Client: My target is a RusA family crossover junction endodeoxyribonuclease from Gammaproteobacteria.

Target sequence: RHYISSKGTNYRKQVTDYIKQHNLDVKTTSRIKIVITANPPDKRQRDLDNLPKAVFDSLTHAEFWGDDSQIDDMRIRRGEKVAHGSLDIMIWELKNDS

Starting binder: EEVIREYRLRFAGESGDGPRATAELTSSDGSAADRRRSAIFRFESSRPFDPDDPDDIAAFLAEFLAALR

Predicted starting complex, target first:
Amino acid sequence: RHYISSKGTNYRKQVTDYIKQHNLDVKTTSRIKIVITANPPDKRQRDLDNLPKAVFDSLTHAEFWGDDSQIDDMRIRRGEKVAHGSLDIMIWELKNDS
Amino acid sequence: EEVIREYRLRFAGESGDGPRATAELTSSDGSAADRRRSAIFRFESSRPFDPDDPDDIAAFLAEFLAALR
Repeated sequence: RHYISSKGTNYRKQVTDYIKQHNLDVKTTSRIKIVITANPPDKRQRDLDNLPKAVFDSLTHAEFWGDDSQIDDMRIRRGEKVAHGSLDIMIWELKNDS
Repeated sequence: EEVIREYRLRFAGESGDGPRATAELTSSDGSAADRRRSAIFRFESSRPFDPDDPDDIAAFLAEFLAALR
């Protein structure tokens, strides 16, 4: 498998070319539904409410969207225990009809 | 049809050759699964990743999403 290492001076260009080739260039102005699923590596109790702030700030900084005021529906949930943990972020662009 | 487009960002911790995580970005039209455009962009983190730590989440996402620009 091919990895793109962080820190390379051409790193940003390689990713940008890849994104454009696959039509993944986002910059959505749509209404948004977002679901964040955190799959912990163990069963300790954890606070979930700190994660949305980190996710939203990162998405806004990267210009994935204009800002988080576009969000109409958000959910943060704890999923199944997964070795080493994982984070799954689902984002839907919604129609503005009705 | 209430969904125009769907995106999935998935980050998974890995064991093995030191600290890293992989990230996957996919997008698809909401009208048909067969027309979903899927591109797996794998990214090796330069730092440890804890999916329950907001500081790690912010750092990892910032590094990954900056690469999309």

Consultant: Every structure and every verdict on binding here is a computed prediction, with nothing measured.

Client: How does the mutant P54H+A58W+R69Q fare?

Consultant: It comes out about level with the starting design in the prediction. In the binder's helix, H54 touches target N50 as the proline does, while W58 trades a hydrogen bond to target S58 for packing against R12, D57 and S58. Terminal Q69 moves from target A62 to L24. The starting design remains the template.

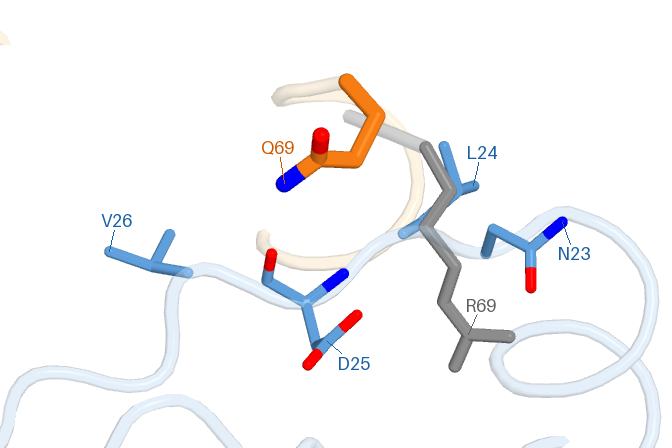
R69Q near target N23, L24, D25 and V26, with the old side chain gray, the new one orange and target residues blue. The close-ups each come from a single predicted structure, whose polar contacts are dashed; the text follows the consensus of the predictions, so the two can differ.

Client: What about A39V+E63M?

Consultant: The prediction is essentially unchanged, so the template stays. Helical M63 finds target I4, Y11 and R12 where glutamate has no steady partner, but V39, in the third strand, loses target Y18. Gain and loss may cancel.

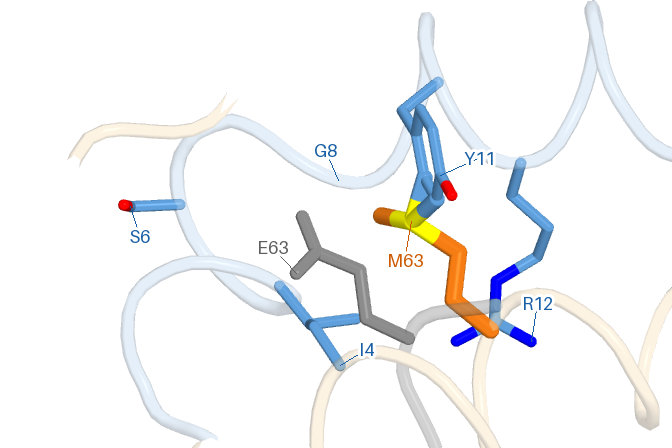
E63M beside target I4, Y11 and R12.

Client: And Y7H+L9F+A58S?

Consultant: This mutant comes out ahead in the prediction and becomes the template. In the binder's first strand, H7 keeps the tyrosine's contacts and adds a hydrogen bond to target E93. F9 retains the backbone bond to target I89 and extends its ring among hydrophobic L59, F64, I89 and I91. Binder S58 only grazes the target. The strand changes plausibly help, though no replacement is isolated.

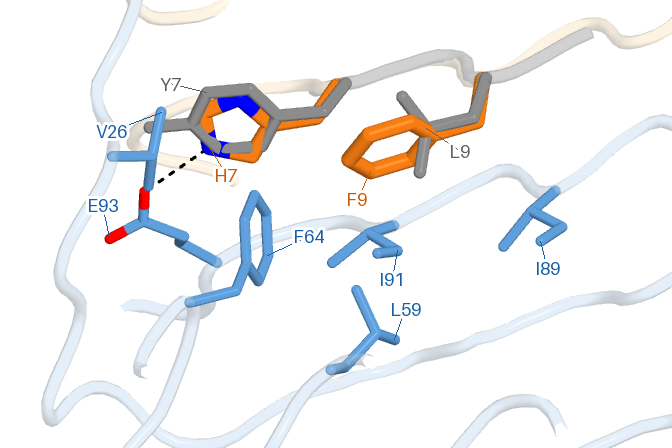
Y7H and L9F among target V26, L59, F64, I89, I91 and E93.

Client: What does R36P+D52F+I57V do?

Consultant: It roughly ties with the template in the prediction and is not kept. In a binder loop, D52 touches target R46, whereas F52 also reaches A38, P40, L48 and R78. Helical V57 keeps the isoleucine's partners, and position 36 has no lasting contact either way.

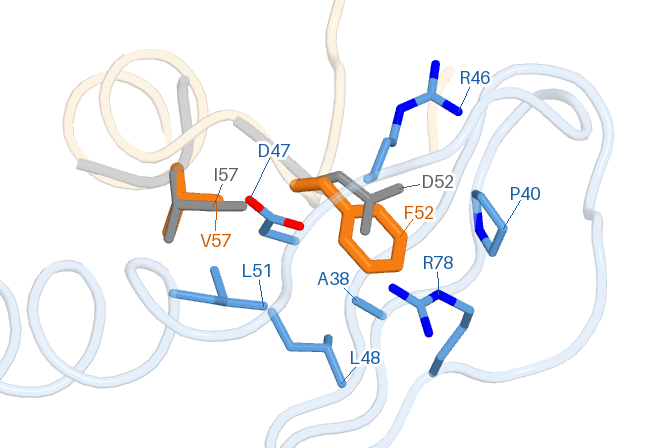
D52F and I57V with target A38, P40, R46, L48, L51 and R78.

Client: Suppose it is E1R+D52F?

Consultant: Again the prediction is about even, leaving the template in place. F52 spreads over the same patch. At the binder's tip, where glutamate just brushes target K95, R1 forms salt bridges with D72 and D97 but approaches the like-charged R31.

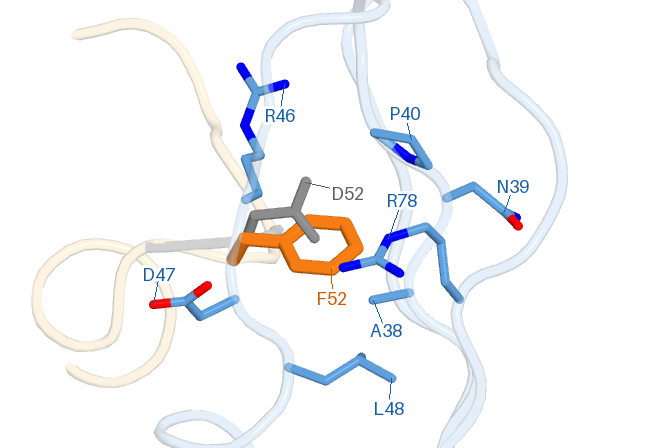
D52F against target A38, P40, R46, L48 and R78.

Client: And E14G+D52F?

Consultant: That pair comes out ahead in the prediction, and both replacements enter the template. F52 covers its patch plus target D47, while loop position 14 only skims H84 before and after. Binder F49 gains a backbone bond to H84. Since the other D52F mutants tie, glycine may help by letting the loops settle differently.

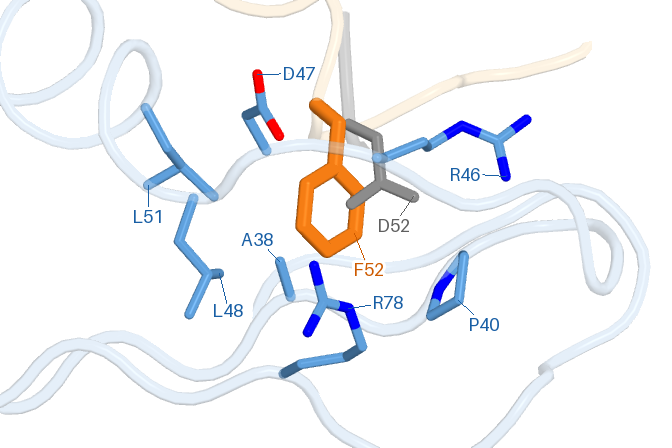
D52F surrounded by target A38, P40, R46, D47, L48 and R78.

Client: How about E1R+E2R+G13A?

Consultant: It comes out far behind the template in the prediction. R1 pairs with target D72 but sits near R31, and R2 keeps its backbone bond to target K95 while losing the packing there. Loop residue A13 rests on target H84 and gives up glycine's backbone bond to G85, a possible cost.

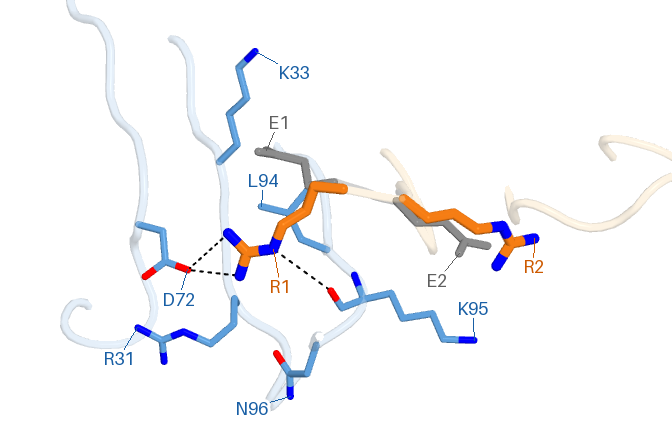
E1R and E2R near target R31, D72, L94 and K95.

Client: What happens with A12W+S58L?

Consultant: The prediction puts it behind. At the end of the first strand, W12 leans on target S86, which alanine hardly reaches, and L58 stays as marginal as the serine. Binder F49 loses its bond to target H84 and P51 its contact with N39, so the bulk may disturb that neighboring loop.

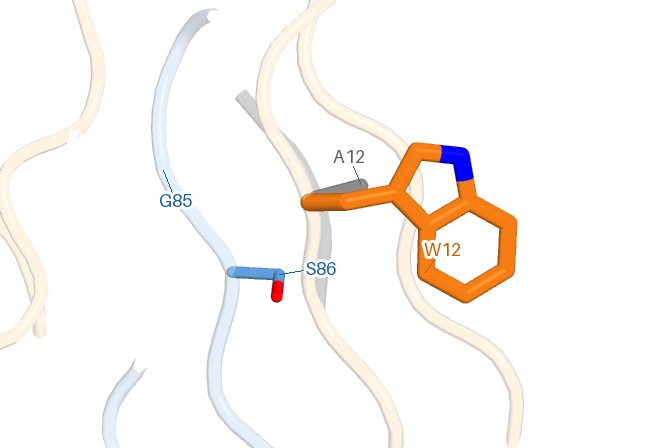
A12W beside target G85 and S86.

Client: And E2R+G16P?

Consultant: This one comes out ahead in the prediction and is the new template. R2 keeps the backbone bond to target K95 without glutamate's packing, and position 16 has no steady target contact as either residue. Elsewhere, binder P51, F52 and I57 gain target G85, L51 and L87 respectively, while R37 loses N23. Proline may stiffen its loop, but the contacts give no clear explanation.

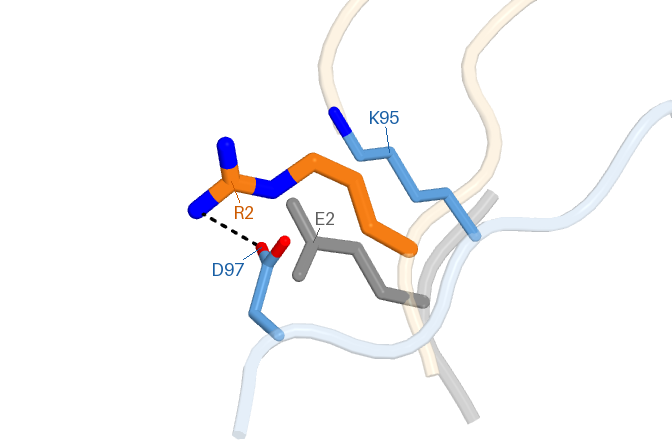
E2R near target K95 and D97.

Client: Where does E1R+L25V+L65M land?

Consultant: Far behind the template in the prediction. R1 touches target L94, where E1 lies near the like-charged D72. In the second strand, V25 nearly loses target L24, and helical M65 swaps target L59 for F64. Binder F9 also loses L59, suggesting a looser hydrophobic center.

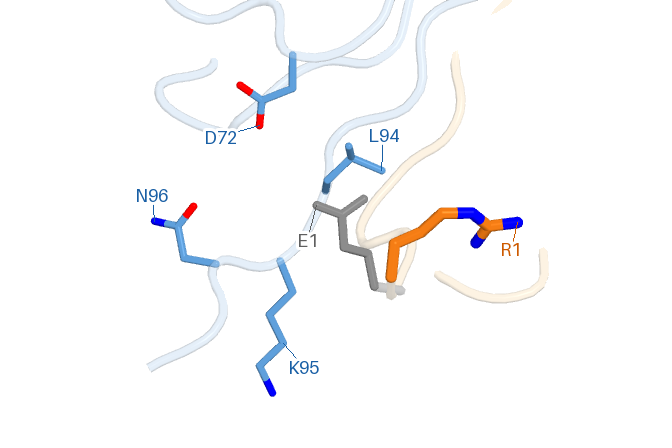
E1R with target D72, L94 and K95.

Client: What of R5Y+F9Y+G14K?

Consultant: In the prediction it comes out far behind. Y5 adds packing on target L24, and K14 gains a hydrogen bond involving the backbone at target H84. Y9, however, keeps only target I89, losing L59, F64 and I91. Its hydroxyl may suit that oily pocket poorly, although either companion could share the blame.

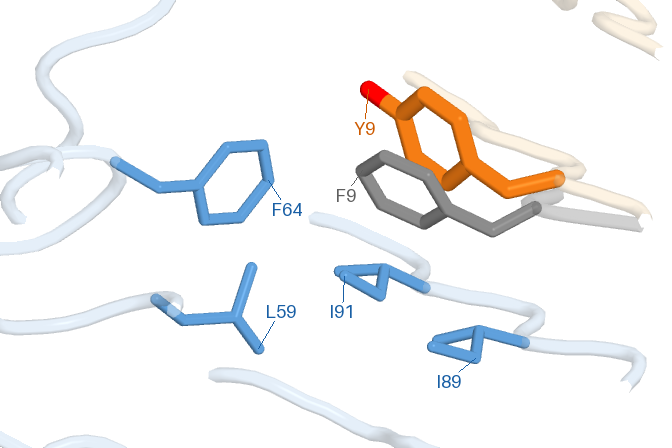
F9Y with target L59, F64, I89 and I91.

Client: And E1R+A62L?

Consultant: It comes out behind in the prediction. R1 turns the repulsion from target D72 into a salt bridge, but again neighbors R31. On the helix, L62 meets target S58, H61 and A62, where the binder's alanine has no steady contact. These added contacts don't explain the decline.

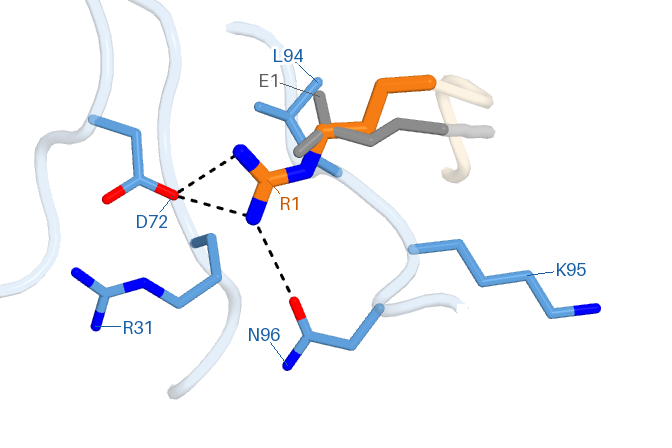
E1R near target R31, D72 and L94.

Client: How does F11Y+D50L+L68G do?

Consultant: The prediction leaves it far behind. Binder Y11 holds the backbone bond to target L87 but loses phenylalanine's packing there. L50 cannot make aspartate's salt bridge with target R46, and G68 has no side chain to cover target I19. Strand, loop and helix each lose something, and any of them could matter.

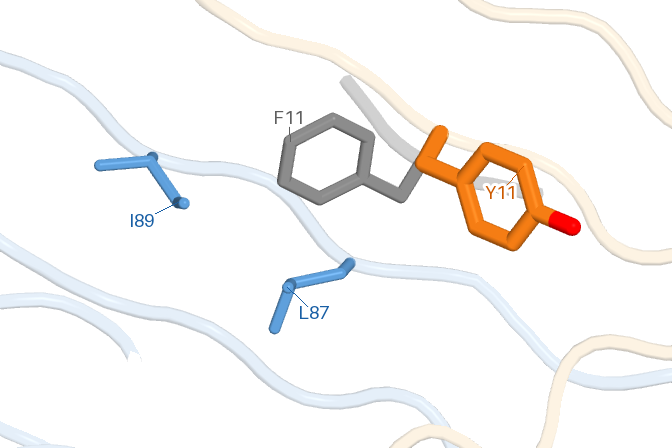
F11Y beside target L87 and I89.

Client: What about E1Q+R2E+F9L?

Consultant: It comes out about level in the prediction, so the template stands. Neutral Q1 removes the repulsion from target D72 and touches L94, while E2 regains packing on K95. L9 keeps target I89 but loses L59, F64 and I91. Either the ring is dispensable or the other replacements compensate.

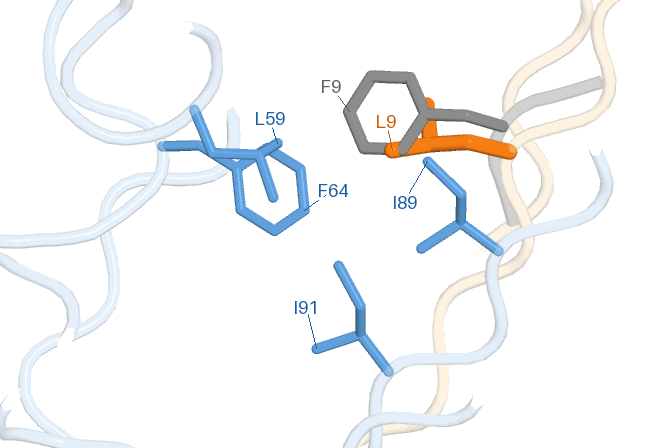
F9L with target L59, F64, I89 and I91.

Client: And I4V+L25Q?

Consultant: That mutant comes out behind in the prediction, with a shifted pose. The shorter V4 keeps its backbone bond to target E93 but stops packing against it, and polar Q25 leaves target L24. Binder H7 loses packing on V26 and E93, and R8 its salt bridge to target D88. The original side chains may help seat the sheet.

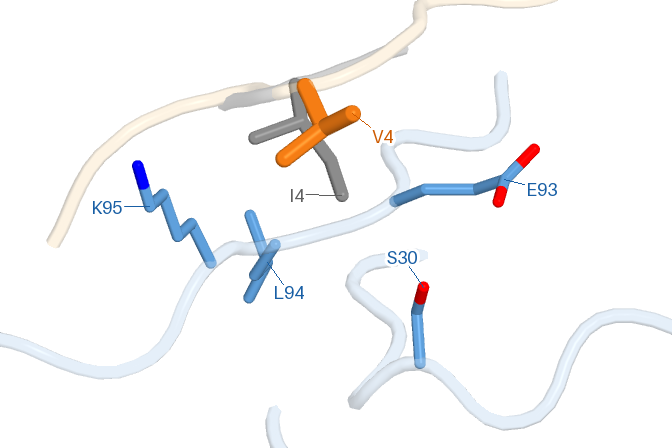
I4V near target E93, L94 and K95.

Client: What does G13A+S28T give?

Consultant: It comes out behind the template in the prediction. A13 keeps the backbone bond to target G85 this time, and second-strand position 28 has no steady contact either way. Binder H7, P19 and L25 lose target V26, H84 and L24 respectively. Both G13A mutants trail, perhaps because this loop needs glycine's flexibility, though neither isolates it.

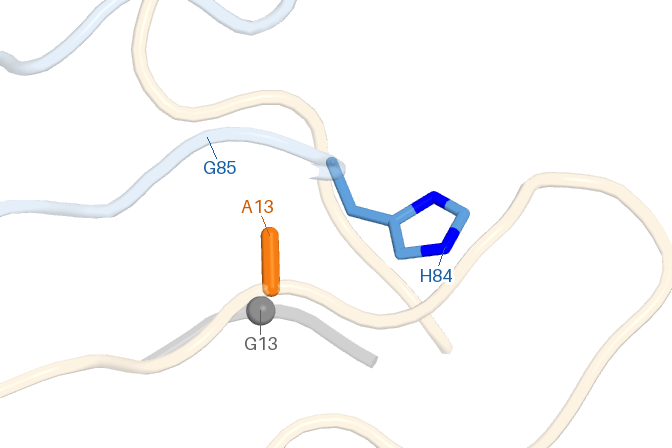
G13A beside target H84 and G85.

Client: Which design is best overall?

Consultant: The template carrying E2R+Y7H+L9F+E14G+G16P+D52F+A58S, which comes out far ahead of the start in the prediction, with a confidently modelled interface.

Its sequence: ERVIREHRFRFAGGSPDGPRATAELTSSDGSAADRRRSAIFRFESSRPFDPFDPDDISAFLAEFLAALR

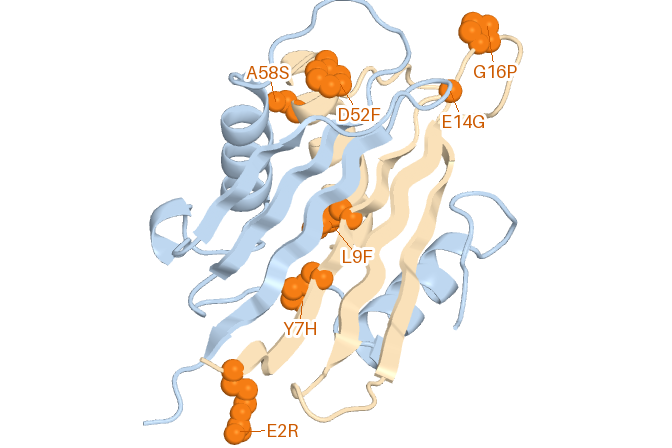
The whole final complex, with the target pale blue, the binder pale orange and side chains that differ from the start as orange spheres.

Client: So what does this target want from a binder?

Consultant: The predictions favor a strand, binder positions 2 to 13, that pairs backbone to backbone with target G85 through K95. Along it they favor isoleucine at 4, histidine at 7 bonding to target E93, arginine at 8 facing target D88, and hydrocarbon side chains at 9 and 11. Phenylalanine fills the pocket at 9 more fully, though a leucine mutant ties.

They also favor binder D50 opposite target R46, with F52 alongside, and a hydrophobic helix face of I57, L61, L65 and L68 covering target L51, V55, L59 and I19. Binder L25 covers target L24, and the best design has G13, G14 and P16 in the loop after the first strand.

The changes to avoid, all inferred from combined replacements, are tyrosine at 9 or 11, alanine at 13, smaller or polar residues at 4, 25 and 68, and losing the charge at 50. Arginine at 1 never features in a predicted gain, and neither does extra bulk at 12, 58 or 62.